Side-chain choices in a minibinder for a bacterial nucleoprotein/polynucleotide-associated enzyme

Target enzyme, possibly a single domain: MQNLRDKLLKAGLVTEKQAQEAAKEQRQGSARKHREREKQTSEEERQRQEAFAARETELAEERRKEAAKQAEARMQSERARRLRQLVETHRIREAGEISFHYVRRSGKIGRLDVSLQTQKDLEQGAAAVVEDPGSPDCAVVPGEAAKRIYQVDPQAIRFWYGPEKPIGFSDAGE

Starting minibinder, 63 residues: SDEERIQKLNFEIFDLQREGLFTKEEFEEFFEEKKPVYDIENDVESLIEFFELFIEYVRRRNQ

Predicted starting complex, target first:
Amino acid sequence: MQNLRDKLLKAGLVTEKQAQEAAKEQRQGSARKHREREKQTSEEERQRQEAFAARETELAEERRKEAAKQAEARMQSERARRLRQLVETHRIREAGEISFHYVRRSGKIGRLDVSLQTQKDLEQGAAAVVEDPGSPDCAVVPGEAAKRIYQVDPQAIRFWYGPEKPIGFSDAGE
Amino acid sequence: SDEERIQKLNFEIFDLQREGLFTKEEFEEFFEEKKPVYDIENDVESLIEFFELFIEYVRRRNQ
């Protein structure tokens, strides 16, 4: 049997003291590895706990954002329903031969054909042009309905002229 | 603002029509003639130019 250690002892190349120092260093190396594994295990447990807490925080934030999104959608649906009801109830259905152009919320040009009476009402602020949620075209409503529509969504009013400029007749063209 | 400019011109056209100086058919004919040249539905400046041309046409014809 040929061990390198035995060969060196037989040849006189290493003393017995040198062999004992090598054995001591081997034992100390094993103890150091054991302490390093325990430290790594504790660190890994802490990292797992931190990752779990971070994920729970992320999920809670996602739930809050989704709840806010759902609440916003419900409020927008309620507003649209109220606007539709106000427009349907109060819209002036008479058409006529007078063209009236307005700027949509999108910035594009819309057109209504109105009666002479409606033209006069628009000039005097007794009528307004408002968005109709059920139609791509705006509708004309009396000024009293426009006041109620303004309280629901001021931006739904596309035109409302008057000497006192009602609440919601804004600097929108600026 | 562009909205205010358009509404001022709307009211000038209302005045001319109320005075009987043009008919709806004349307005529509003028509109259709100019529509291919001007992007009236999507360009505010084009609509303003159209209104100014129509107002001048009506006023000049009725001098």
């Amino acid at each position: 049997m040929q061990n390198l250690r035995d060969k060196l002892l037989k040849a006189g190349l290493v003393t017995e003291k040198q062999a004992q120092e090598a054995a001591k260093e081997q034992r100390q190396g094993s103890a150091r590895k054991h302490r390093e594994r325990e430290k790594q295990t504790s660190e890994e447990e802490r990292q797992r706990q931190e990752a779990f807490a971070a994920r729970e925080t992320e999920l809670a934030e996602e739930r809050r954002k989704e709840a806010a999104k759902q609440a916003e959608a419900r409020m927008q649906s309620e507003r649209a329903r109220r606007l539709r009801q106000l427009v349907e109830t109060h819209r002036i259905r008479e058409a006529g031969e007078i063209s009236f152009h307005y700027v949509r919320r999108s910035g594009k040009i819309g057109r209504l054909d109105v009666s002479l009476q409606t033209q006069k009402d628009l000039e005097q602020g007794a009528a307004a042009v408002v968005e109709d949620p059920g139609s791509p075209d705006c509708a004309v409503v009396p000024g009293e309905a426009a006041k109620r529509i303004y309280q629901v969504d001021p931006q739904a009013i596309r035109f409302w002229y008057g000497p006192e400029k009602p609440i919601g007749f804004s600097d929108a063209g600026e | 603002s562009d909205e205010e400019r358009i509404q001022k011109l709307n009211f000038e056209i209302f005045d001319l029509q109320r005075e009987g100086l043009f008919t709806k058919e004349e307005f529509e004919e003028f509109f259709e003639e100019k529509k291919p040249v001007y992007d009236i539905e999507n360009d505010v400046e084009s609509l303003i130019e159209f209104f100014e041309l129509f107002i001048e046409y009506v006023r000049r014809r009725n001098q």

The target site includes strand residues I98 to H101, V103, I109, R111 and D113, helical Q119 and E123, and loop residues E97, F159, Y161 and F169. All structures and binding effects here are computed, not measured. Each mutant of the binder is made from, and compared with, the working design, the best so far.

What does E28→W in helix 2 do to the starting design? The mutant ranks lower. Neither version can be placed reliably on the target, so no contacts explain the result, and E28 stays.

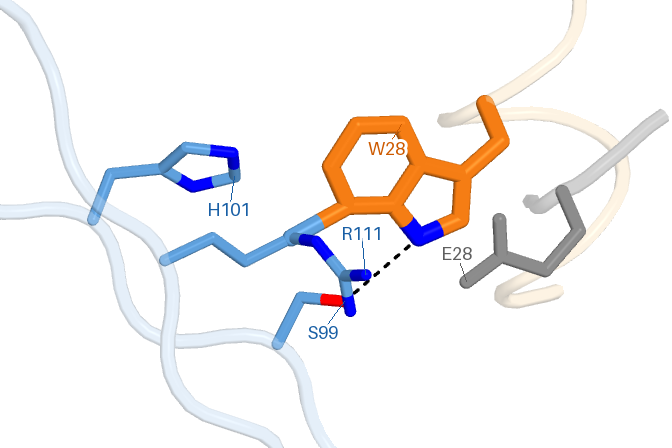
E28→W, with the old side chain gray, the new one orange, and target S99, H101 and R111 blue. Dashes in these pictures mark polar contacts in a single prediction; the text goes by what most predictions agree on, which may be fewer bonds.

How does N10→Q in helix 1 fare? It ranks higher and becomes the working design. Where the binder had no reliable placement, Q10 now rests against target F100 and H101 and hydrogen-bonds to the H101 backbone. The extra methylene plausibly helps the amide side chain lie along this strand.

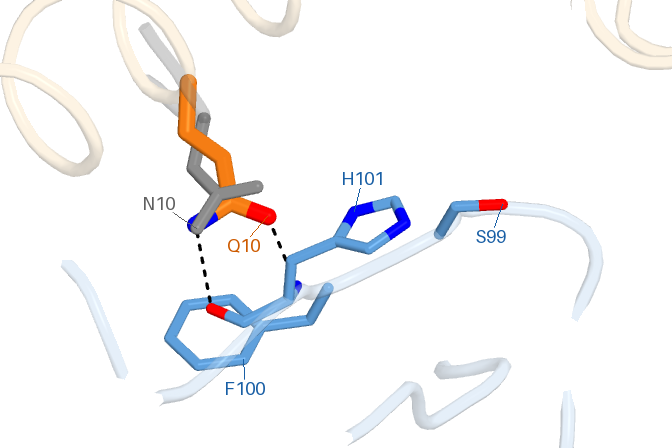
N10→Q with target S99, F100 and H101.

What follows from Q7→L in helix 1? Predicted binding is weaker. Q7 lies against target F159 and F169, whereas leucine reaches only F159, and binder F14 loses contact with target E123. Although the patch is aromatic, glutamine's reach may matter more than added hydrophobicity.

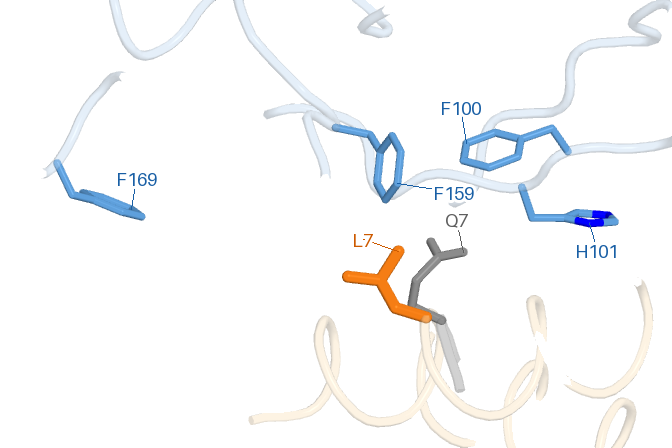
Q7→L with target F100, H101, F159 and F169.

What happens when E3→A in helix 1 accompanies Y38→V in helix 2? The pair is expected to enhance affinity greatly, and both join Q10 in the working design. A3 touches target F169 as E3 did, while neither residue at position 38 makes a lasting target contact. Alanine favors helices and removes a charge beside an aromatic ring, which may help, but neither mutation can be credited alone.

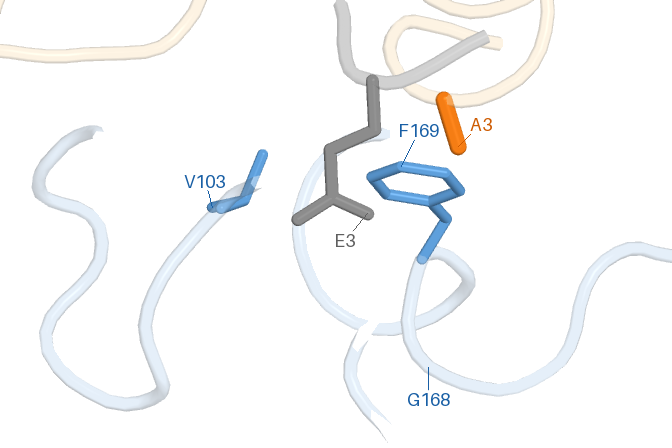
E3→A with target V103, G168 and F169.

How does the binder respond to F14→L in helix 1? It ranks far lower. F14 spans target I98, F100, Q119 and E123, but leucine retains only Q119, and the salt bridge from binder K24 to target D113 disappears. The broad ring probably fills a space between the target's strand and helix that leucine cannot.

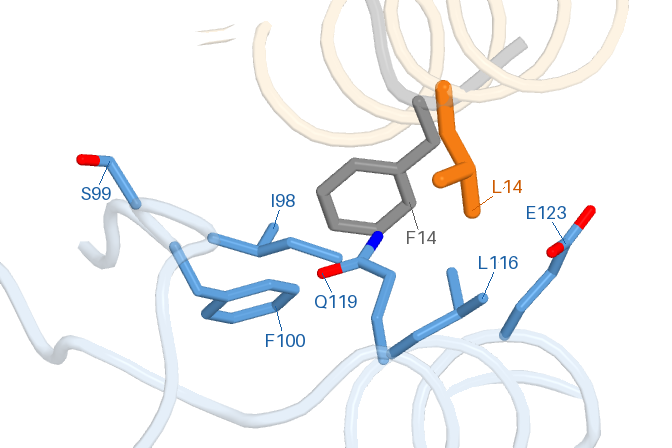
F14→L with target I98, F100, Q119 and E123.

What does the reversal Q10→N do in this background? It is predicted to be strongly deleterious. Asparagine keeps the contact with target F100 and the hydrogen bond to the H101 backbone, but no longer packs against H101. Binder Q7 and V44 also part from target Y161 and V103, respectively. This suggests that glutamine's length matters beyond the hydrogen bond itself.

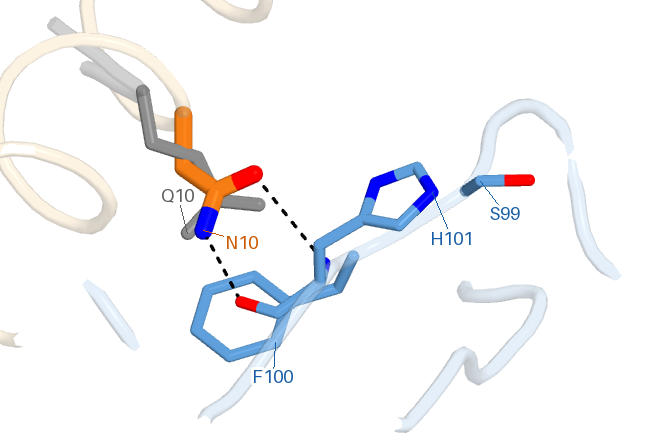
Q10→N with target S99, F100 and H101.

And if Q10→N comes with the loop mutation I40→K? Predicted binding is much weaker. Q10 engages the target strand and I40 grazes target I109, but the mutant has no dependable bound arrangement. Since Q10→N is unfavorable alone, lysine's share is unknown.

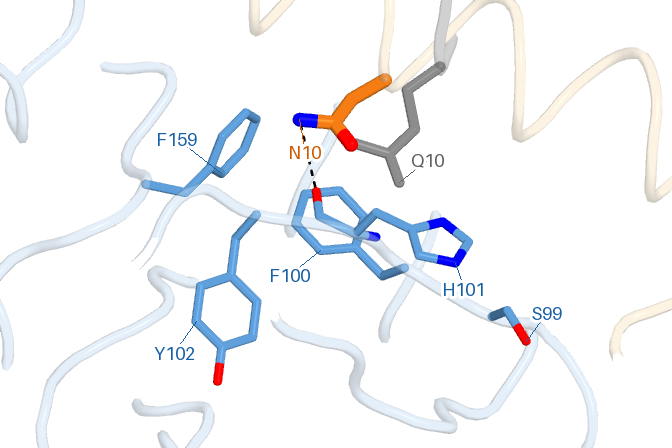
Q10→N with target S99 to Y102 and F159.

Where does K35→Q in helix 2 rank? Far lower than the working design. Neither side chain contacts the target steadily, so there is no direct explanation. Binder A3 and Q7 lose target F169 and Y161, and binder V44 trades target V103 for I109, hinting at a shift in how the binder sits.

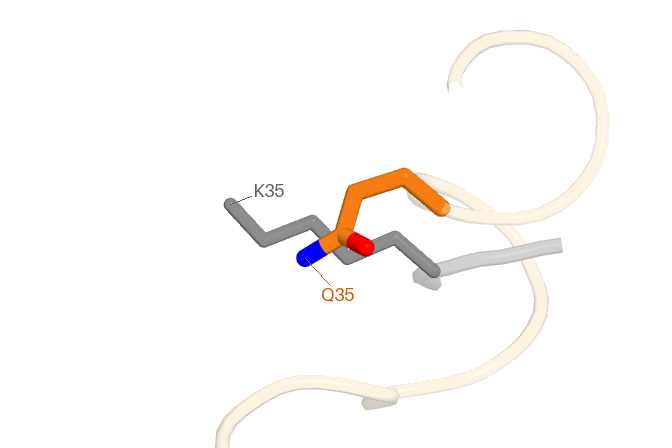
K35→Q, with no target residue near enough to draw.

What is the effect of F27→L in helix 2? It is expected to reduce affinity sharply. F27 covers target S99 and H101, while leucine finds no stable partner. Binder F14 also loses target I98, and binder K24 its salt bridge to target D113. Leucine seems too short to reach the strand.

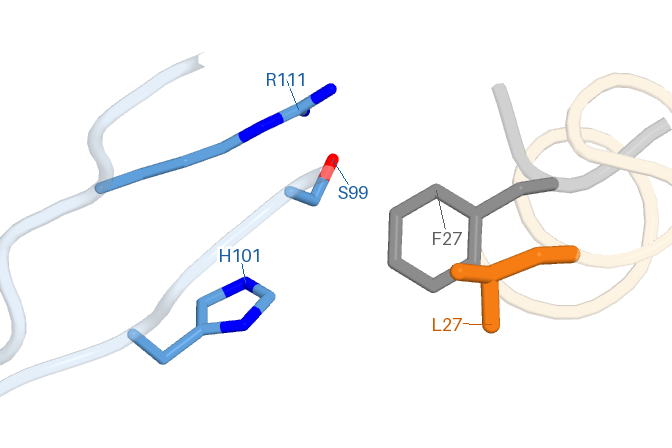
F27→L with target S99, H101 and R111.

How do F31→Q and K35→Q, both in helix 2, fare together? The mutant ranks far lower. F31 brushes target H101 and R111, glutamine brushes only R111, and position 35 still has no steady contact. Binder F27 also leaves target S99. K35→Q alone carries a large penalty, so the role of position 31 is unresolved here.

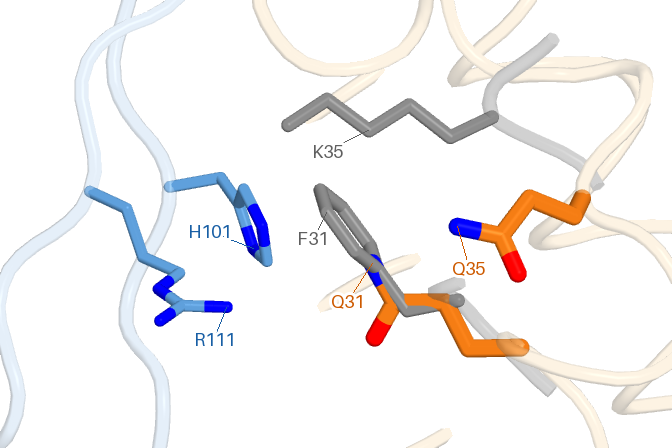
F31→Q and K35→Q with target H101 and R111.

What if F31→Q is paired instead with K8→E in helix 1? Predicted binding is again much weaker. Position 8 has no persistent target contact with either charge. Q31 again lacks the light touch on target H101, and binder F27 again loses target S99. The recurrence casts suspicion on F31→Q without isolating it.

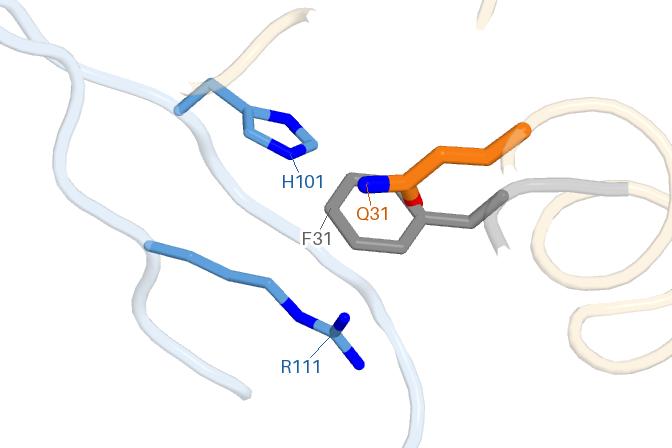
F31→Q with target H101 and R111.

What comes of R18→L in helix 1 with E41→L in a loop? Together they are predicted to be highly deleterious. R18 hydrogen-bonds to target Q119 and forms a salt bridge with E123, whereas L18 merely skims target L116. L41 keeps the backbone hydrogen bond to target I109 and adds packing there. Losing arginine's polar contacts is a likely cost, though the mutations are not tested separately.

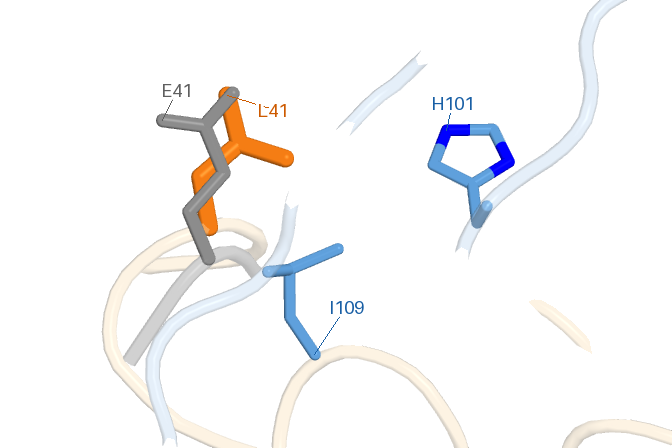
E41→L with target H101 and I109.

How does A3→F in helix 1 do alongside I55→L in helix 3? This mutant ranks far lower. It cannot be positioned with confidence, whereas beforehand A3 touches target F169 and I55 has no steady target contact. A bulky ring might crowd the interface, or L55 might disturb the binder's fold.

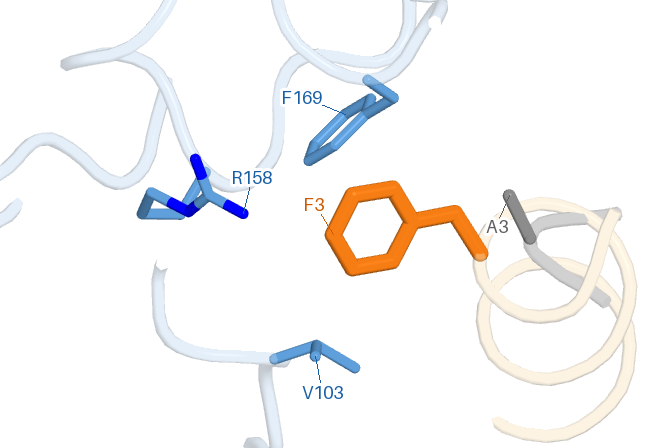
A3→F with target V103, R158 and F169.

What about Q10→N combined with L47→F in helix 3? A large reduction in affinity is expected. N10 again keeps its hydrogen bond but loses packing against target H101, while F47 meets the same target residues as leucine, H101 and I109. The larger side chain evidently does not make up for Q10→N, and its own effect is unknown.

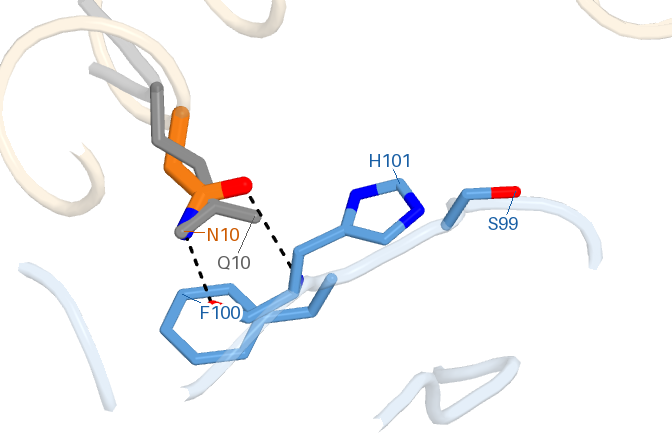
Q10→N with target S99, F100 and H101.

What does Q10→W do? Predicted binding becomes far weaker. No trustworthy complex emerges, so nothing can be seen to replace glutamine's contacts with target F100 and H101. With asparagine also disfavored, the position appears to need both a particular length and a slim, polar side chain.

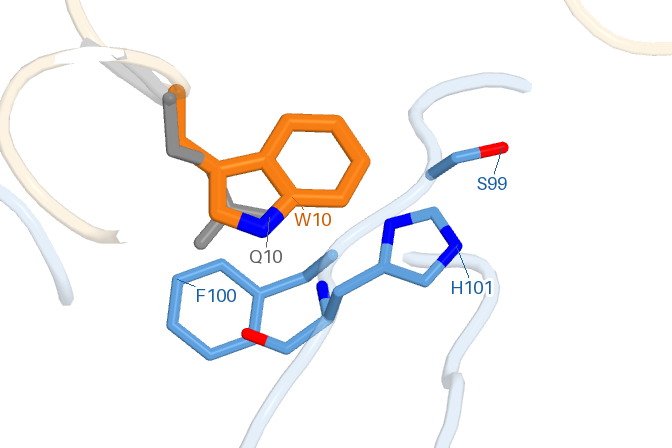
Q10→W, laid onto the earlier design's pose, with target S99, F100 and H101.

How does F31→L fare on its own? It ranks far lower. Like glutamine, leucine grazes target R111 but not H101, and binder F27 loses target S99. Binder Q7 and V44 also lose target Y161 and V103. The F31 ring may brace neighboring F27, a role that hydrophobicity alone does not seem to fill.

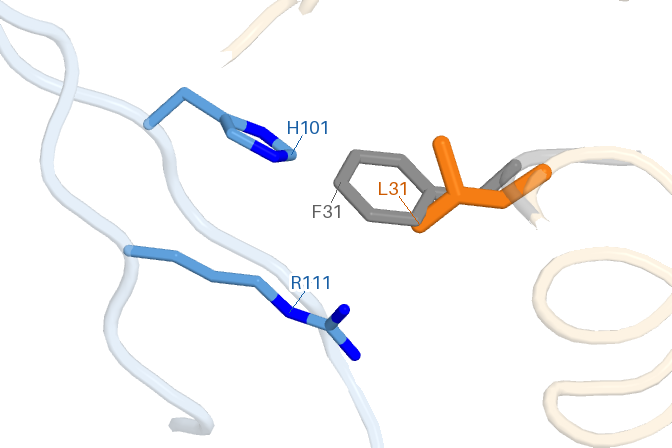
F31→L with target H101 and R111.

The best design carries E3→A, N10→Q and Y38→V, ranks far higher than the start, and has a confidently predicted interface: SDAERIQKLQFEIFDLQREGLFTKEEFEEFFEEKKPVVDIENDVESLIEFFELFIEYVRRRNQ

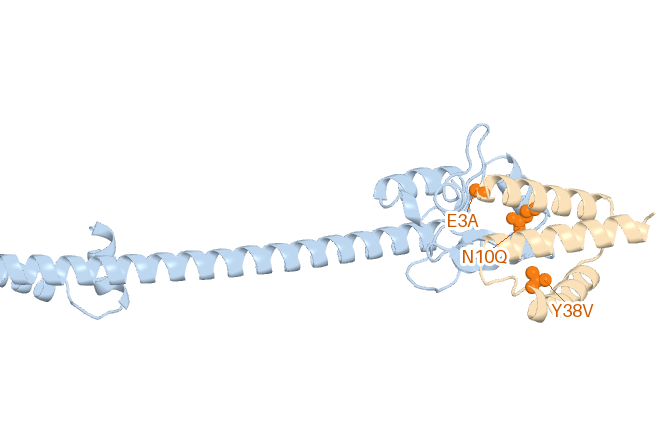
The final complex, with the target pale blue, the binder pale orange, and side chains that differ from the start as orange spheres.

The predictions favor a binder that covers the target strand around F100 and H101 with well-matched side chains. The clearest preferences are glutamine at position 10, for packing plus a hydrogen bond to the target backbone, and phenylalanine at 14, 27 and 31, the last perhaps as a support. At the target's aromatic loop residues they favor glutamine over leucine at position 7, while alanine at 3 is supported only together with valine at 38.

In the modelled interface, binder R18, K24 and E28 form salt bridges with target E123, D113 and R111, respectively, and binder E41 pairs its backbone with target I109. Binder F11 lies against target F159 and Y161, and binder V44, L47 and F51 give hydrophobic cover to the patch of target H101, V103 and I109, although these contributions are not individually established. The predictions argue against replacing the tested phenylalanines with leucine, shortening or enlarging Q10, putting tryptophan at 28, or assuming that a residue such as K35 is free to change because it makes no steady contact with the target.